Substitutions in a minibinder designed against a Pseudomonadota dehydrogenase

The starting design was a 92-residue minibinder that laid its first and fourth helices against a largely helical, acidic surface of a dehydrogenase from Pseudomonadota. All structures and outcomes described here were computed, and none was measured experimentally.

Target sequence: MNDQQWFEYHLDQLLESLNKLEALPEFAPEHISETDELFLENFQHLIESMSTHSGDWYAEGQDVINQLVRLYPQHTHLASRDLFWFFGGDCLHFLDDEEIEFYQNMEELRFQAEQQGLHFDYEALKDRFGKTTH

Starting design: MSVHIKAALSALERLYEKALVLYKKKPSDDLKELMKLIAETYSDVANLATSDHDEMRKKLKRMEELVEKIGDEKLSRKFKIVDKLVIYLINN

This is the structural model for those sequences.
């Protein structure tokens, strides 16, 4: 998986997270608060920024993940731990040492596979060597 | 399907849902036309490889005019996201 494929994998993870958040009853249009609606707008704007390669989307992503954890601690599991690693910065404070070691190893294996022209099956490696998280 | 196409389709769904909420509260011909154009653009993006990109640009321009005339701030913000995503797809 090259850098573009890695980027697109994480963008797809964000789309899945947004869909899961929007499916929650409290986020339904008839119940949604102004605060919750603004959060969903920030999430959608991040997806647009990444999809169009515009703005400082790394910093925007860190902000959205931090908002998720602060405002919705009961829903943080709807964002994969991959996203916390991918955006980095203050998001790394939410990962334990085992998760950090796992992601460092995955980055090394991805780099080695790219250098050798080999297929990098991240989902298979994550299932085999990954920590189960909620 | 490209993740960029998925992002544009997702944004079009949210724009349509907002337009529909506004229409249910206060029906208007402008909102009816806007919802039609959103649905057509959704189909164009879903079939991007065989779609007429110049016609897609014209529909986006007309949607922009309708959104400005309707004057709903949240609808306008959602449209800006759709516009950027779809224009990016057409140009790349």
């Amino acid at each position: 998986m090259n850098d573009q494929q890695w980027f697109e994998y994480h963008l797809d993870q964000l789309l899945e997270s947004l869909n899961k958040l929007e499916a929650l009853p409290e986020f339904a249009p008839e119940h949604i608060s102004e605060t919750d609606e603004l959060f969903l707008e920030n999430f959608q704007h991040l997806i647009e920024s990444m999809s169009t390669h515009s703005g400082d989307w790394y910093a925007e992503g860190q902000d959205v993940i931090n908002q998720l954890v602060r405002l919705y601690p009961q829903h943080t599991h709807l964002a994969s731990r991959d996203l916390f690693w991918f955006f980095g910065g203050d998001c790394l404070h939410f990962l334990d040492d085992e998760e950090i070691e796992f992601y460092q190893n995955m980055e090394e294996l991805r780099f080695q596979a790219e250098q050798q022209g080999l297929h990098f099956d991240y989902e298979a490696l994550k299932d085999r060597f990954g920590k189960t998280t909620h | 399907m490209s993740v960029h196409i998925k992002a544009a389709l997702s944004a079009l769904e949210r724009l349509y849902e907002k337009a529909l909420v506004l229409y249910k509260k206060k029906p208007s011909d402008d909102l009816k036309e806007l919802m039609k154009l959103i649905a057509e653009t959704y189909s164009d993006v879903a079939n991007l490889a065989t779609s007429d990109h110049d016609e897609m640009r014209k529909k986006l321009k007309r949607m922009e005019e309708l959104v400005e005339k309707i004057g709903d701030e949240k609808l306008s913000r959602k449209f800006k996201i759709v516009d950027k995503l779809v224009i990016y797809l057409i140009n790349n």

On binder helix 1, V3 rested against target E8, L11 and D12, H4 hydrogen-bonded to target E8 and S51, and A7 met target L15. Binder K6 and R14 formed salt bridges with target D12 and E22, respectively. On helix 4, K74 paired with target E37 and R77 with target E41, while I81, K84, L85 and Y88 lay along target Q44, E48 and T52. Each candidate was made from, and compared with, the best design at that point, termed the reference.

Candidate 1. The predicted interaction with the target benefited from K74R. On helix 4, the lysine had paired with target E37. The arginine kept that salt bridge, added another to target E41 and hydrogen-bonded to the backbone of target E34. Its broad guanidinium group probably suited this cluster of acids better than a single amine. Elsewhere, binder K18 and K78 gained salt bridges to target E37 and E41, respectively, and binder I81 met target H45. K74R was carried forward.

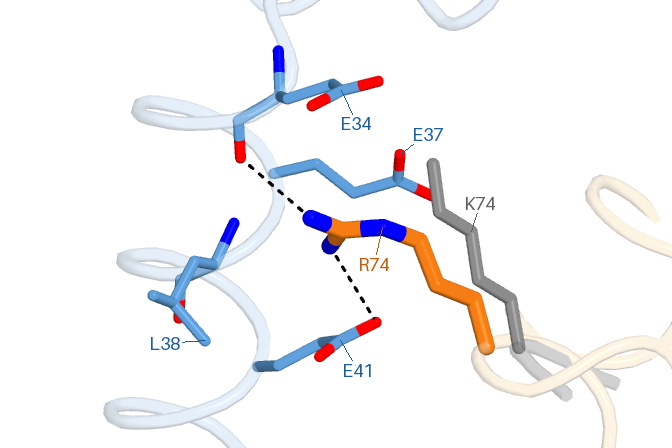
K74R is shown with target E34, E37, L38 and E41, with the old side chain in gray, the new one in orange and target residues in blue. Here and below, any dashes link polar atoms that lie close in one sampled model; the description keeps to bonds found in a majority of the models.

Candidate 2. When the binder carried S76A, its predicted affinity held roughly steady. Although this position lay on helix 4, neither serine nor alanine made lasting contact with the target, so the hydroxyl appeared dispensable. The substitution was not kept.

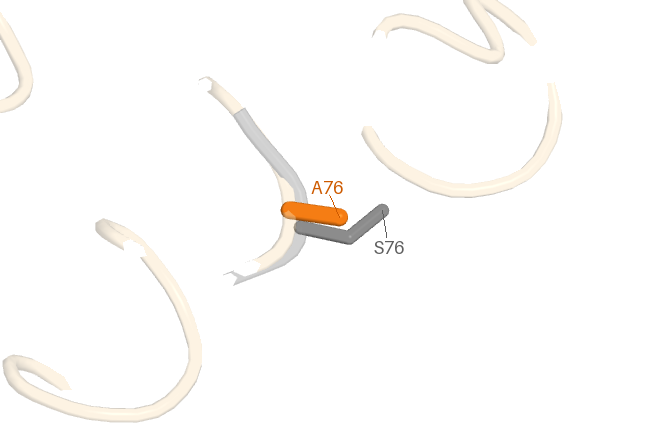
S76A is shown, with no target residue near enough to be drawn.

Candidate 3. Benchmarked against the reference, V3I+D72S ranked lower for predicted binding. On helix 1, isoleucine preserved the valine's contacts with target E8, L11 and D12 and also reached L15. Binder position 72, in a loop, had no stable target contact before or after. The added contact did not explain the decline, and the effects of the two substitutions could not be separated. Neither was retained.

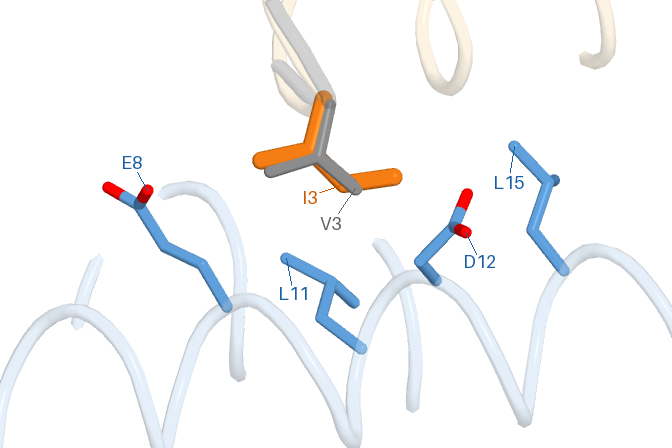
V3I is shown with target E8, L11, D12 and L15.

Candidate 4. With A7M introduced, the computed affinity fell. The alanine on helix 1 had touched target L15, whereas methionine also reached L11 and I47. However, binder H4 lost its hydrogen bond to the side chain of target S51, and binder I81 lost contact with target H45. The larger residue may have disturbed the seating of the helices despite matching its hydrophobic surroundings. The reference kept A7.

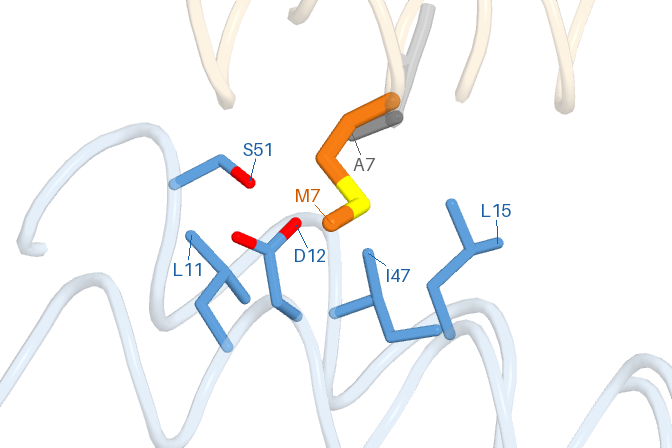
A7M is shown with target L11, D12, L15, I47 and S51.

Candidate 5. The R74D variant was assessed next, and its modelled binding was far weaker than that of the reference. Where arginine had formed salt bridges with target E37 and E41, aspartate placed a negative charge beside both. The links from binder K18 to target E37 and from binder I81 to target H45 also disappeared. Exchanging attraction for repulsion was the likely cause, and R74 stayed.

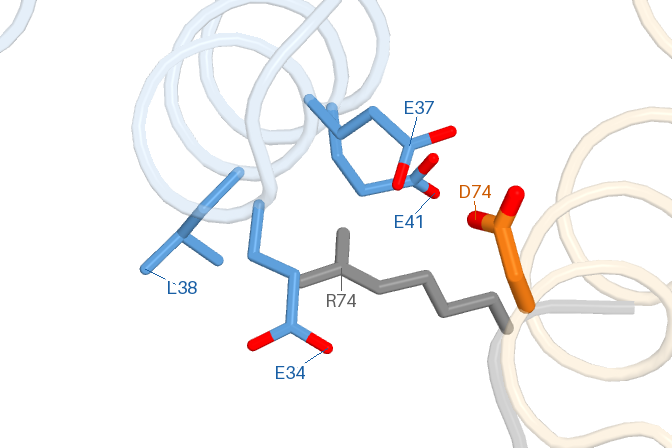
R74D is shown with target E34, E37, L38 and E41.

Candidate 6. The predicted interaction suffered with A7L. Like methionine, leucine extended the contact from target L15 to L11 and I47, and this time binder H4 lost its hydrogen bond to the backbone of target S51. Similar results from a flexible and a branched side chain suggested that position 7 had little room for bulk. The reference was unchanged.

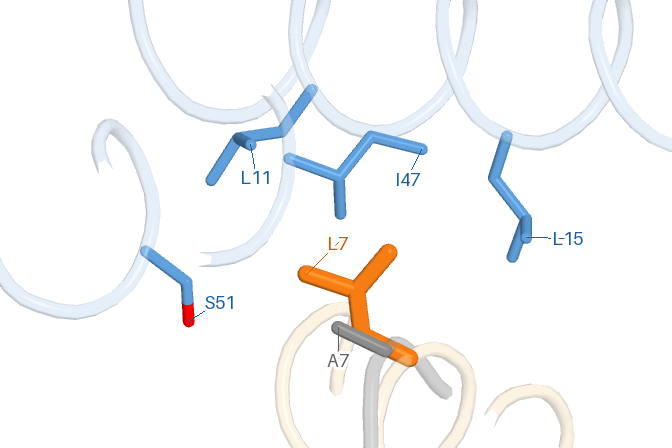
A7L is shown with target L11, L15, I47 and S51.

Candidate 7. When the binder carried V3L+S10H, its predicted affinity rose sharply. Both positions lay on helix 1. Leucine met target E8, L11 and D12, as valine had. The serine had only grazed target L15, L18 and Q44, whereas histidine settled against L15 and L18 and hydrogen-bonded to target N19, E22 and Q44. An imidazole ring offers both a flat face and polar nitrogens, which plausibly suited this mixed patch. Binder R77 also gained contact with target E41 and N42, including a hydrogen bond to N42, although binder H4 lost its bond to the side chain of target S51. The contacts pointed toward H10, but neither substitution was tested alone, so the gain belonged to the pair. Both joined K74R in the reference.

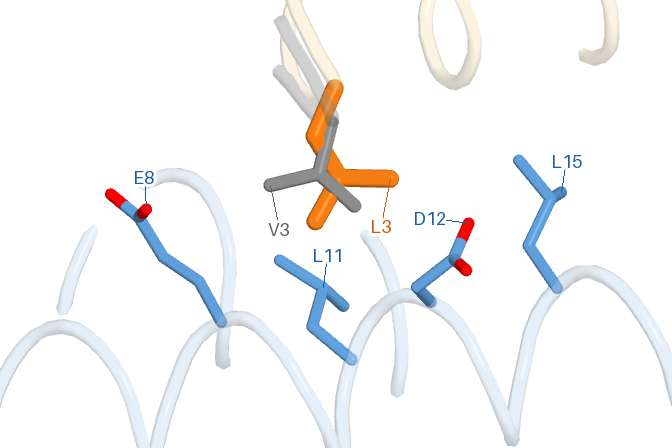
V3L is shown with target E8, L11, D12 and L15.

Candidate 8. Compared with the new reference, the reversion R74K ranked far lower for predicted binding. In that reference, the arginine formed salt bridges with target E34 and E41 and lay against E37, L38 and E41. Lysine paired with target E34 and E37 but no longer engaged L38 or E41. Binder R77 also lost target N42, and binder K78 lost its salt bridge to target E37. Positive charge alone thus seemed insufficient, with the reach and shape of arginine probably contributing. R74 was retained.

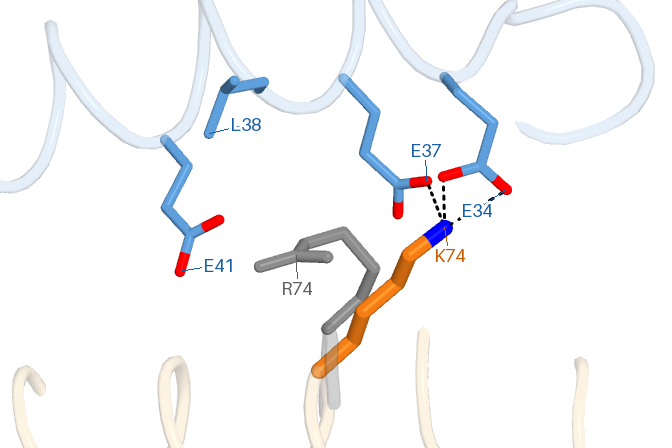
R74K is shown with target E34, E37, L38 and E41.

Candidate 9. With K18R introduced, the computed affinity fell steeply. The lysine on helix 1 had formed a salt bridge with target E37, but arginine found no lasting partner. Binder R74 lost its hold on target E41, and binder R77 lost its hydrogen bond to target N42 while gaining a salt bridge to target E34. The exchange that had helped at position 74 apparently disrupted the charged network here, and it was discarded.

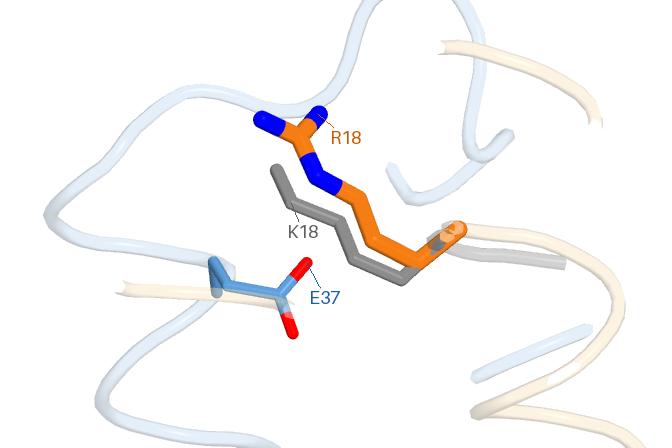
K18R is shown with target E37.

Candidate 10. For K18A+L85Y, modelled binding was far weaker than that of the reference. Alanine removed the salt bridge to target E37, and the binder adopted a different pose. On helix 4, L85 had rested on target E48, whereas the tyrosine hydrogen-bonded to target E107 and lay against F111. Either substitution, or both, could have driven the move, and neither was kept.

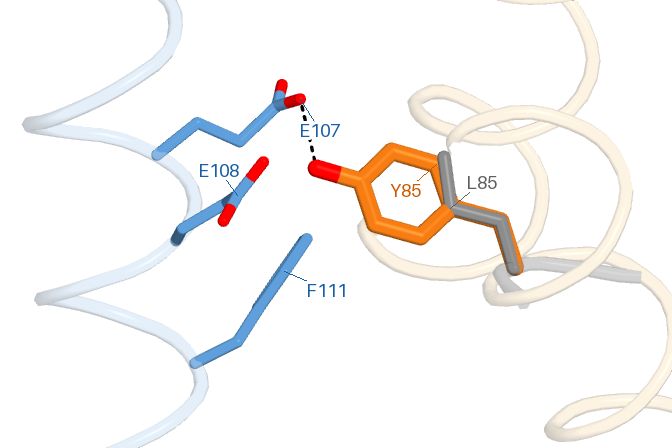
L85Y is shown with target E107, E108 and F111, with the old binder superimposed on the new pose.

Candidate 11. The predicted interaction suffered greatly with A7L+R74Y. Leucine replaced the alanine's glancing contacts with closer packing against target L11, L15 and I47. Tyrosine lay against target E34, E37 and E41 but, being uncharged, could not reproduce the arginine's salt bridges. Binder R77 lost contacts with target E41 and N42, although binder H4 regained a hydrogen bond to target S51. The missing charge probably mattered, but A7L had already been unfavorable alone and may have shared the cost. Both were dropped.

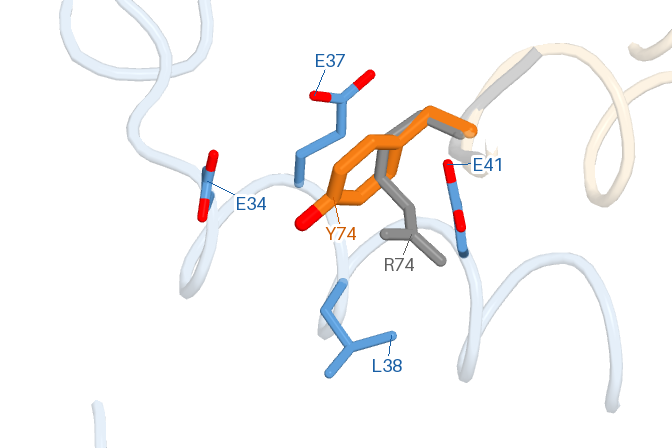
R74Y is shown with target E34, E37, L38 and E41.

Candidate 12. When the binder carried E68D, its expected affinity stayed about the same. The substitution shortened an acidic side chain on helix 3, and neither version engaged the target consistently. The reference stood.

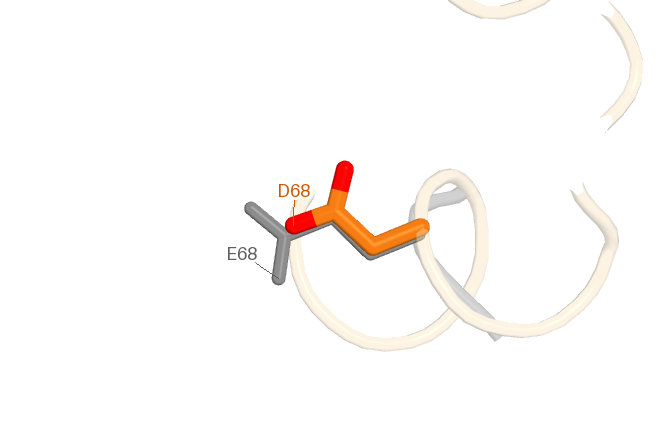
E68D is shown, with no target residue near enough to be drawn.

Candidate 13. Benchmarked against the reference, R14D ranked far lower for predicted binding. The arginine on helix 1 had formed a salt bridge with target E22, and aspartate presumably repelled that same residue. On helix 4, R74 traded its salt bridge with target E34 for one with E37, and R77 lost contact with target N42. As at position 74, an acid facing an acid was poorly tolerated, and R14 was kept.

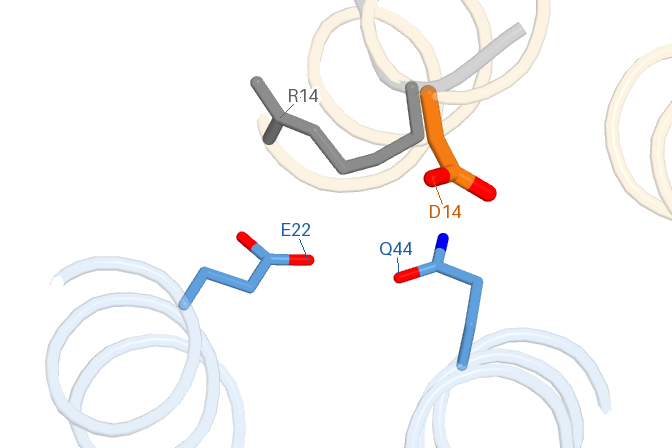
R14D is shown with target E22 and Q44.

Candidate 14. With K6R introduced, the computed affinity was essentially unchanged. Both side chains at this helix 1 position formed a salt bridge with target D12 and lay against target L15. Unlike positions 18 and 74, this site appeared to accept either basic residue. The reference kept K6.

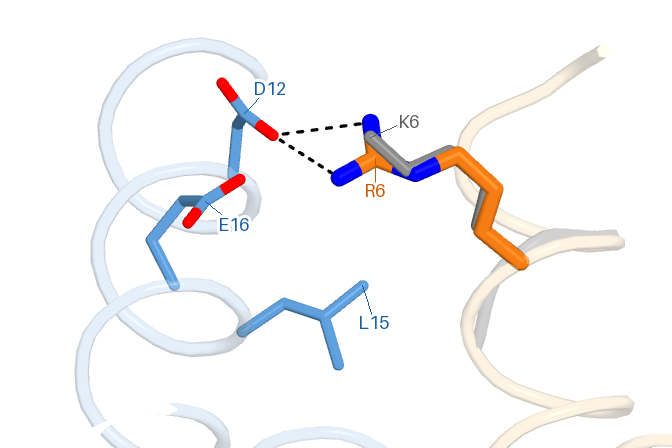
K6R is shown with target D12, L15 and E16.

Candidate 15. In the E17K variant, modelled binding was far weaker than in the reference. Glutamate and lysine at this helix 1 position both touched P29 in a target loop, so the local contact did not explain the result. Farther away, binder H10 lost its hydrogen bond to target Q44 and binder R77 lost target N42, while binder R14 gained contact with target L40. The effect may therefore have been indirect. E17 was retained.

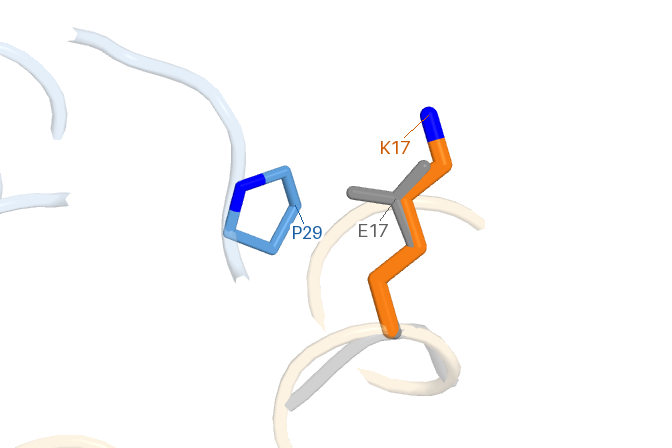
E17K is shown with target P29.

Candidate 16. The predicted interaction suffered severely with R74K+R77L. In the reference, R74 had engaged target E34, E37, L38 and E41, while its helix 4 neighbor R77 had paired with target E41 and hydrogen-bonded to N42. The variant could not be placed reliably on the target, so its contacts were unknown. A leucine side chain cannot make those polar interactions, but R74K alone had already been very costly, leaving the contribution of R77L unresolved. Neither was kept.

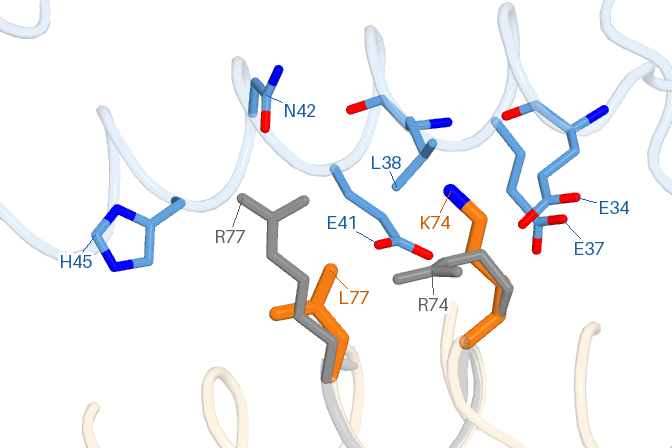
R74K+R77L is shown with target E34, E37, L38, E41, N42 and H45, with the variant superimposed on the earlier design's pose.

The best design overall was candidate 7, which carried V3L+S10H+K74R relative to the start. It ranked far above the starting design for predicted binding, and its interface was modelled with confidence.

Final design: MSLHIKAALHALERLYEKALVLYKKKPSDDLKELMKLIAETYSDVANLATSDHDEMRKKLKRMEELVEKIGDERLSRKFKIVDKLVIYLINN

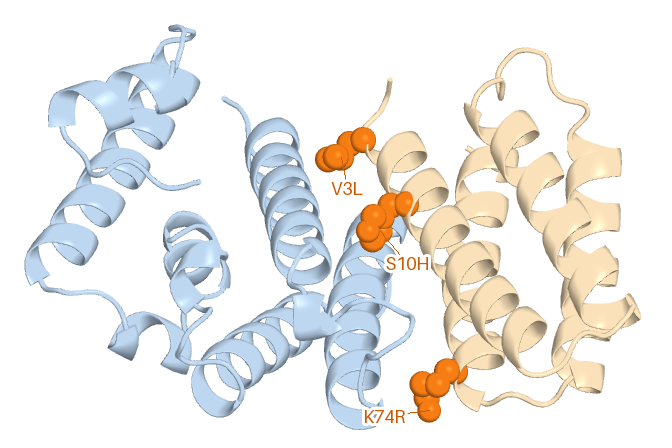
The final complex is shown with the target in pale blue, the binder in pale orange and the side chains that differ from the start as orange spheres.

Taken together, the predictions favored precisely placed basic residues against the target's acids. Around target E34, E37 and E41, they preferred arginine at binder position 74 and lysine at 18, accompanied by R77 and K78, neither of which was varied alone. They also favored R14 opposite target E22 and accepted lysine or arginine at position 6 opposite target D12. On helix 1, leucine at 3 and histidine at 10 were favored as a pair, with the histidine combining hydrophobic packing and hydrogen bonds, while position 7 was best left as a small alanine. Binder H4, V21, I81, K84, L85 and Y88 added further contacts whose individual importance was not established. The predictions argued against acids at binder positions 14 and 74, bulk at 7 and lysine at 17, and against assuming that lysine and arginine are interchangeable or that any added positive charge will suit this acidic surface.